The target was an anti-sigma factor antagonist from Actinomycetes, or possibly one domain of it.

Target sequence: MNEEQFKESSLLTVRAAEVAGLMVVAVEGEIDVDTADDVLNAVRLGFASERPALIADLTLVSFFGSTGISTLISAHELAEEHGKKLHIVAPQRAVRRPLQVTGVADVLSLYDSVEEAVSALKPVPSE

Starting design, an 83-residue minibinder with three helices: SLTRRERRRLRLYRRLARIYDRSEERLPEIEERLEELRRRREEGEEDEEEIEEEIEELRQDYNAIIDLLNTPIFQEAIRVVRQ

A model of the two together, with the target as the first chain:
Amino acid sequence: MNEEQFKESSLLTVRAAEVAGLMVVAVEGEIDVDTADDVLNAVRLGFASERPALIADLTLVSFFGSTGISTLISAHELAEEHGKKLHIVAPQRAVRRPLQVTGVADVLSLYDSVEEAVSALKPVPSE
Amino acid sequence: SLTRRERRRLRLYRRLARIYDRSEERLPEIEERLEELRRRREEGEEDEEEIEEEIEELRQDYNAIIDLLNTPIFQEAIRVVRQ
């Protein structure tokens, strides 16, 4: 049962948890004009946790278009402002293919799983 | 002189502008491949299902590129870098 608002735009869930000493922000649902700010706010809060890096786990994102691309670029810039690293987990074709075809993947650090992203970050540089 | 934030922003815009240019260059390549596949389909070649799948995949790639070229941050980057 959803919350009966603007259904598609109200079905975004963002959760945060610590995995292997790193902050993981997991996003589920649709990234669009109505939800992009929620994603960016979660990323901003994740960088405030004093961890050297943040993993944005998009495994359960079901809709990803130009707003999603803009959101990830904004999140990347936010990480740069905080002197932090942003790592993005996106195994599904619906997210990975647009990023690869357009070349936006070259700006981002993409992984197929949280485990892969964690492995790439150890040891984590001090900041 | 530019601030640290302004220098970081300009570096990002240069990267985005390069992405924009590479994406734009891919459009005619995709169009050429689509034309080839449509011709093969019209000629009735034996792998029709595979042809249709590739056509759909390329159409999705084309649309993703068009969406990127129309995305405000990319258009701003091109405007700033080419000025």

The target site was mostly helical. It combined hydrophobic residues (I69, I73, P98, V101, V104, V107) and small or polar ones (G65, S66, S70, T102, G103) with acidic E77, E80 and E81 and basic R93 and R97.

All structures and outcomes were computed, so statements about binding reflect predicted interface quality without experimental support. Each variant was made by substituting binder residues in the running best.

## Variant 1: L12P and F74A

The binder bearing L12P and F74A was predicted to bind far worse than the starting design. L12 had only grazed target E77, whereas F74 had rested against target I73 and V104. The variant could not be placed reliably. Proline may have distorted helix 1 and alanine removed hydrophobic bulk, but the effects were not separated.

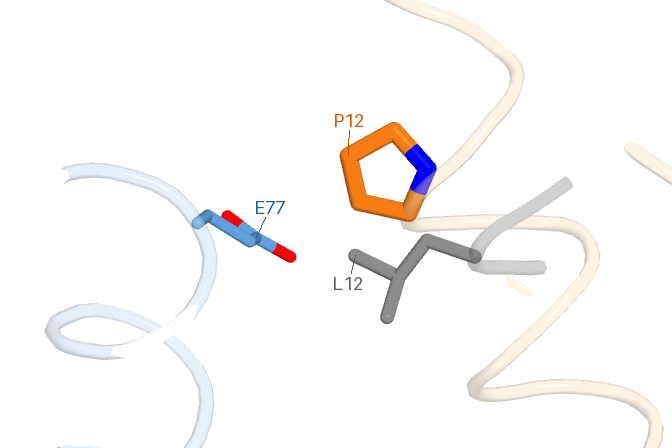
L12P near target E77, with the old side chain gray, the new one orange and the target blue. Only one of the repeated predictions is pictured each time, with dashes for its possible hydrogen bonds; the discussion ignores those that don't recur across predictions.

## Variant 2: I19H and Q60D

The predicted effect of I19H with Q60D was to reduce binding sharply. I19 in helix 1 had lain against target G103 and V104, while Q60 in helix 2 had scarcely reached target R93. No dependable complex emerged, possibly because polar histidine suited the nonpolar contact poorly.

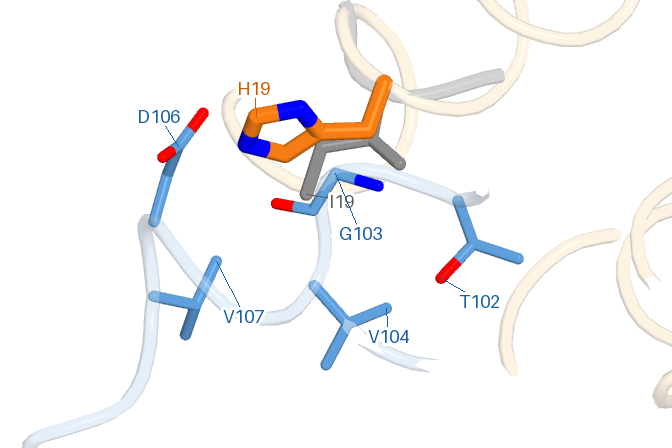
I19H with target T102, G103, V104, D106 and V107.

## Variant 3: S23Y

With S23Y, binding was expected to fall far below that of the running best. S23 in helix 1 had hydrogen-bonded to the backbone of target T102. The variant had no convincing placement, suggesting that an aromatic ring was too large for this close approach.

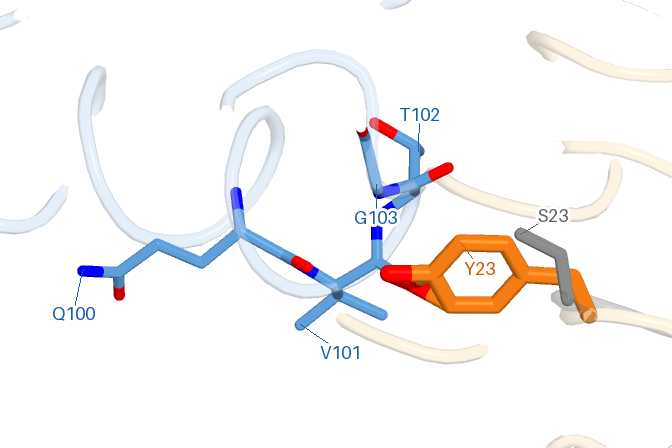
S23Y with target Q100, V101, T102 and G103.

## Variant 4: R9G and D61K

The R9G and D61K variant looked like a large step backward in predicted binding. R9 in helix 1 had formed a salt bridge with target E77, and D61 in helix 2 another with target R97. The new binding geometry was uncertain. Glycine removed one charge, and lysine probably repelled target R97.

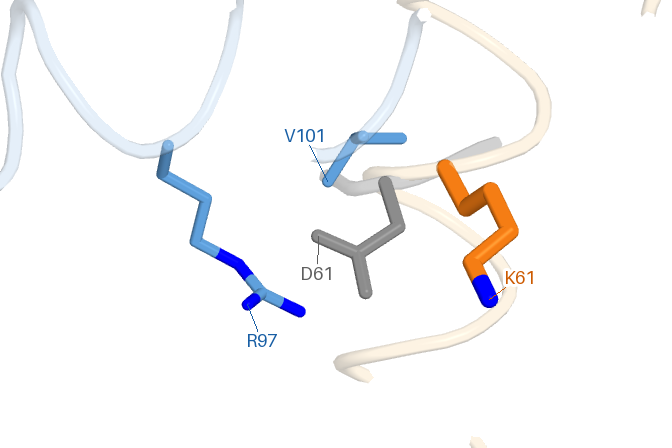
D61K with target R97 and V101.

## Variant 5: L12R and D61S

For L12R with D61S, the prediction was reduced binding. R12 gained a salt bridge to target E77, while S61 still touched target V101 but lost the bridge to target R97. The binder shifted, its R9 losing target E77 and its R15 pairing with target E77 and E80. The new pairs apparently did not offset the losses.

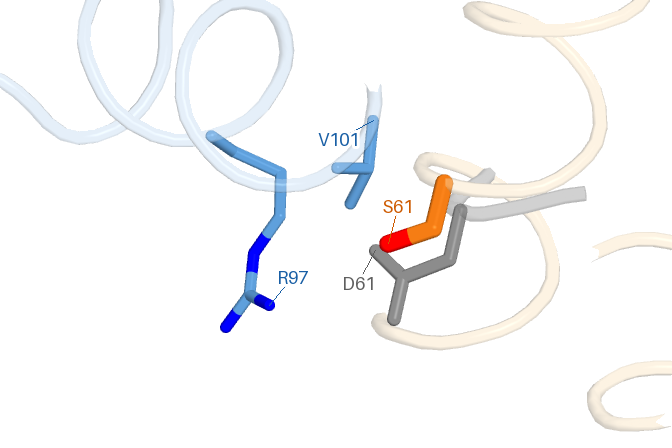
D61S with target R97 and V101.

## Variant 6: R15E and S23N

The binder bearing R15E and S23N was predicted to bind better and became the running best. In helix 1, position 15 gave up a hydrogen bond to the backbone of target D106 but stayed against target V107. N23 kept the backbone bond to target T102 and added packing there, although binder I65 left target V101. Asparagine may have filled space that could not hold tyrosine, but neither substitution was tested alone.

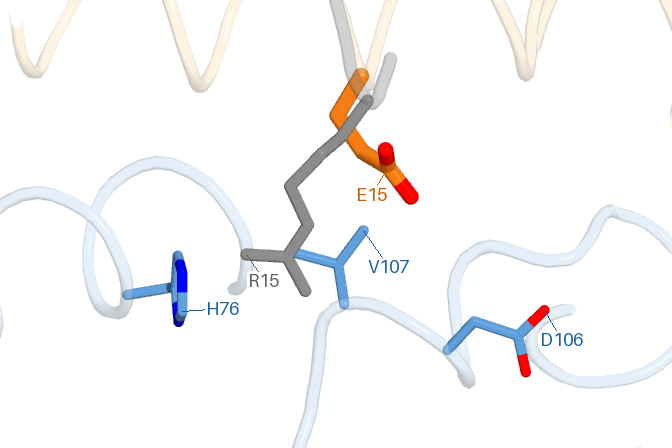
R15E with target H76, D106 and V107.

## Variant 7: R22D and R26K

The modelled effect of R22D with R26K was to strengthen binding, and both helix 1 substitutions were carried forward. Position 22 had no persistent target contact before or after. R26 had by now only brushed target V101, whereas K26 hydrogen-bonded to its backbone, and binder I65 regained contact with it. The shorter lysine may have reached that backbone more readily, though a contribution from D22 remained possible.

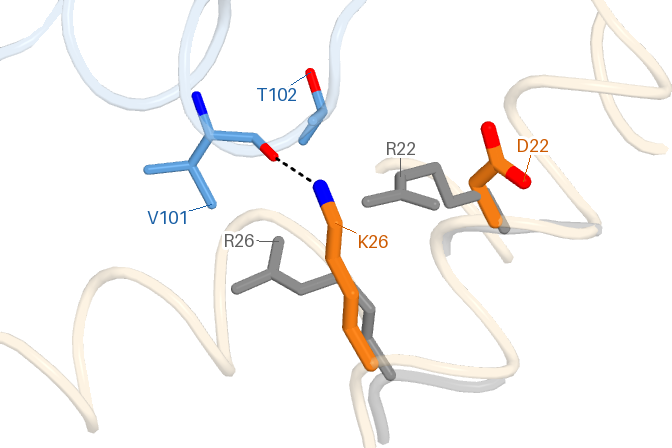
R26K and R22D with target V101 and T102.

## Variant 8: E15L and L58E

With E15L and L58E, binding was expected to stay level, and neither was kept. L15 lay against target V107 as glutamate had, and position 58 in helix 2 made no lasting target contact in either form. A negative charge at position 15 therefore seemed dispensable.

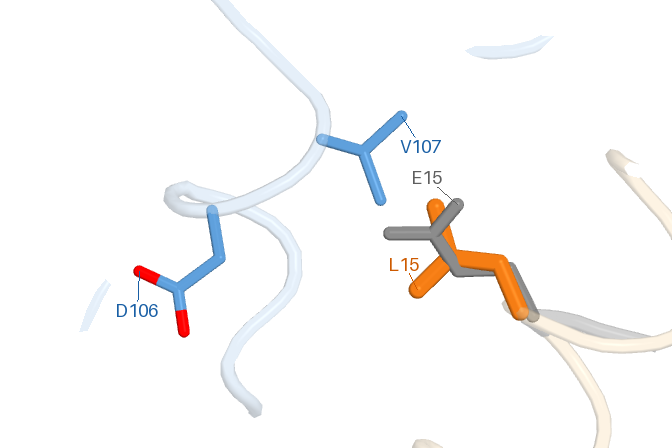
E15L with target D106 and V107.

## Variant 9: I65L and L68H

The I65L and L68H variant looked like a major setback in predicted binding. In helix 2, I65 had contacted target V101 and L68 target T102. No reliable complex was obtained. Altered branching at 65 or a polar ring at 68 may have spoiled the fit.

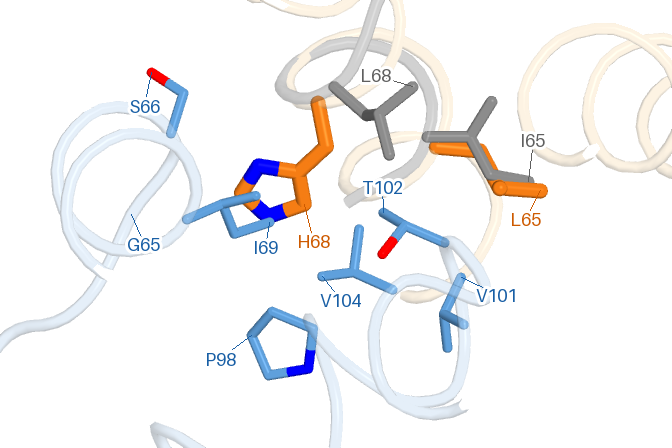
L68H and I65L with target residues including I69, P98, V101 and T102.

## Variant 10: R8F

For R8F, the prediction was essentially unchanged binding, and it was not kept. F8 in helix 1 retained contact with target E80 and reached target E77, which binder L12 ceased to touch. Binder R4 gained a salt bridge to target E80, and binder R5 met target E81. Gains and losses appeared to balance.

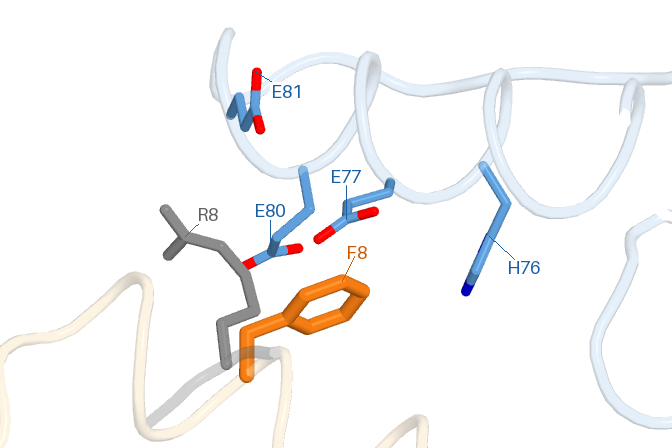
R8F with target H76, E77, E80 and E81.

## Variant 11: L68A and I73V

The binder bearing L68A and I73V was predicted to bind far worse than the running best. L68 had rested on target T102, and binder I73 in helix 3 on target I73. The variant could not be positioned with confidence, plausibly because the shorter side chains left gaps.

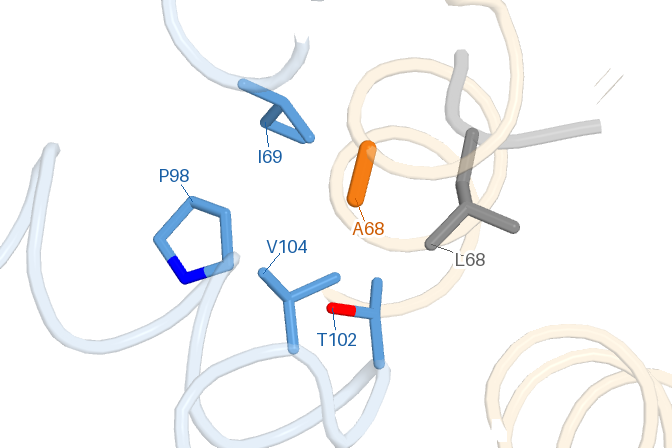
L68A, laid onto the earlier design's pose, with target I69, P98, T102 and V104.

## Variant 12: E15R and N23S

The computed effect of E15R with N23S was to weaken binding. R15 recovered its bond to the backbone of target D106. S23 kept its hydrogen bond to target T102 but lost the packing, and binder I65 left target V101. This reversal agreed with variant 6, suggesting that the recovered bond did not compensate.

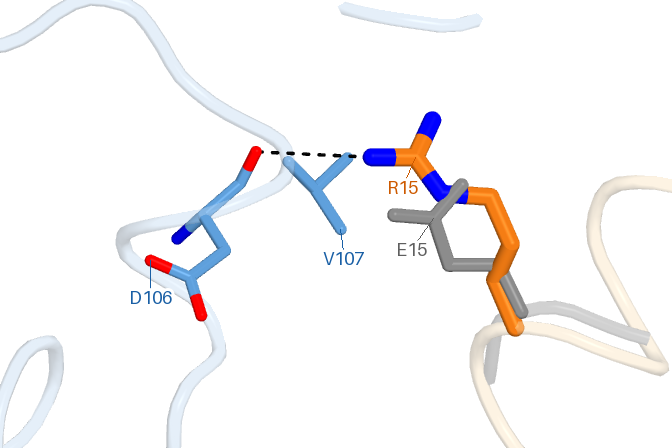
E15R with target D106 and V107.

## Variant 13: D61Y

With D61Y, binding was expected to decrease steeply. Y61 still touched target V101 but lost the salt bridge to target R97, and binder K26 and I65 both disengaged from target V101. This single substitution, consistent with the lysine and serine variants, pointed to a need for negative charge here, although bulk may also have mattered.

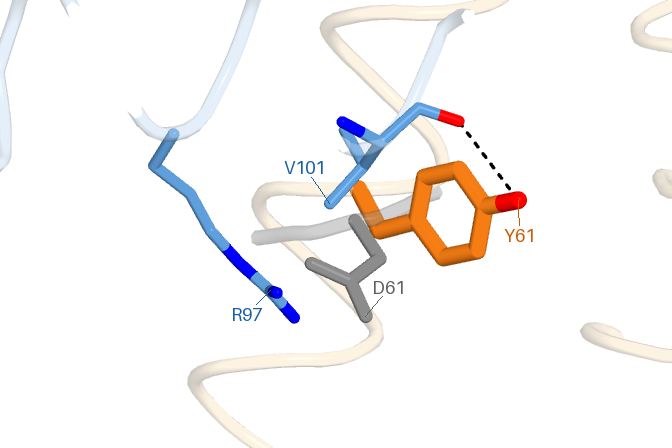
D61Y with target R97 and V101.

## Variant 14: R8F and D22E

The R8F and D22E variant looked neutral in predicted binding and was not retained. F8 again took over contact with target E77 from binder L12, while E22, like D22, made no stable target contact. Both positions seemed tolerant of these changes.

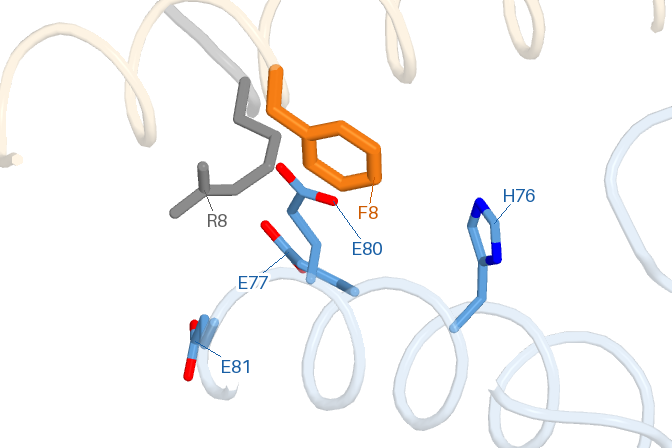
R8F with target H76, E77, E80 and E81.

## Variant 15: A64L

For A64L, the prediction was enhanced binding, and it was carried forward. A64 in helix 2 had touched only target P98, whereas leucine also reached target G65, S66 and T102. Binder L68 gained target S66 and I69, and binder T71 met target S70, although binder I65 lost target V101. Leucine probably filled an underpacked space.

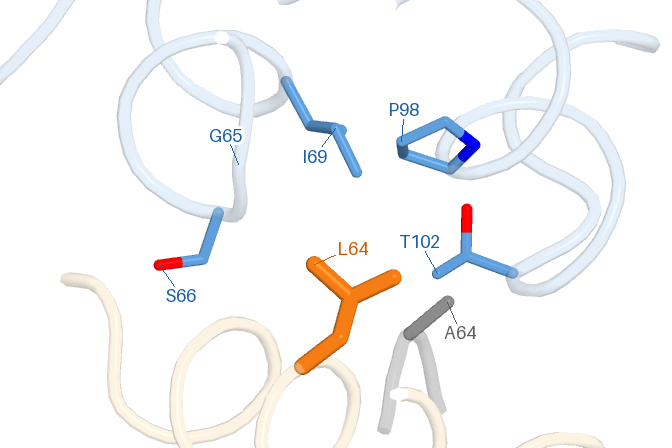
A64L with target G65, S66, I69, P98 and T102.

## Variant 16: I19Y and K26R

The binder bearing I19Y and K26R was predicted to bind far worse than the running best. Y19 contacted target G103 and V107 instead of V104, while R26 preserved the bond to the backbone of target V101. As with histidine, a ring at position 19 may have fitted poorly, but neither ring was tested alone.

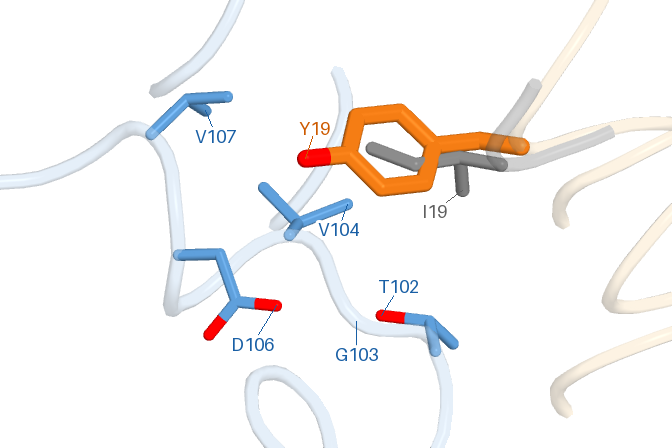
I19Y with target T102, G103, V104, D106 and V107.

## Final design and target preferences

The overall best was variant 15, carrying R15E, R22D, S23N, R26K and A64L. Its interface was modelled with confidence, and it was predicted to bind far better than the start.

Final sequence: SLTRRERRRLRLYRELARIYDDNEEKLPEIEERLEELRRRREEGEEDEEEIEEEIEELRQDYNLIIDLLNTPIFQEAIRVVRQ

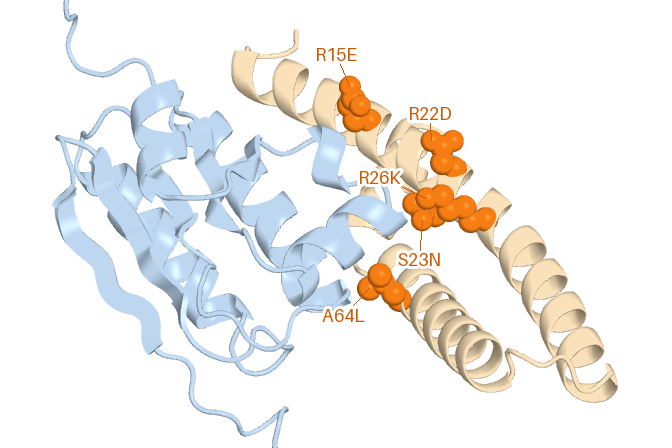
The final complex, with the target pale blue, the binder pale orange and side chains differing from the start as orange spheres.

The predictions favored aliphatic packing: binder L64 against target G65, S66, P98 and T102, binder L68 against target I69 and T102, and binder I19 against target V104. Hydrophobic L16, I73 and F74 of the binder covered target I73. They also favored an acidic residue at binder position 61 facing target R97, alongside binder E57, and hydrogen bonds from binder N23 and K26 to the backbone of target T102 and V101, respectively. Binder positions 8, 15, 22 and 58 allowed some variation.

The clearest substitutions to avoid were tyrosines at 23 and 61. Paired substitutions also argued, less directly, against rings at 19, histidine at 68, proline in helix 1 and smaller side chains at 68, 73 or 74.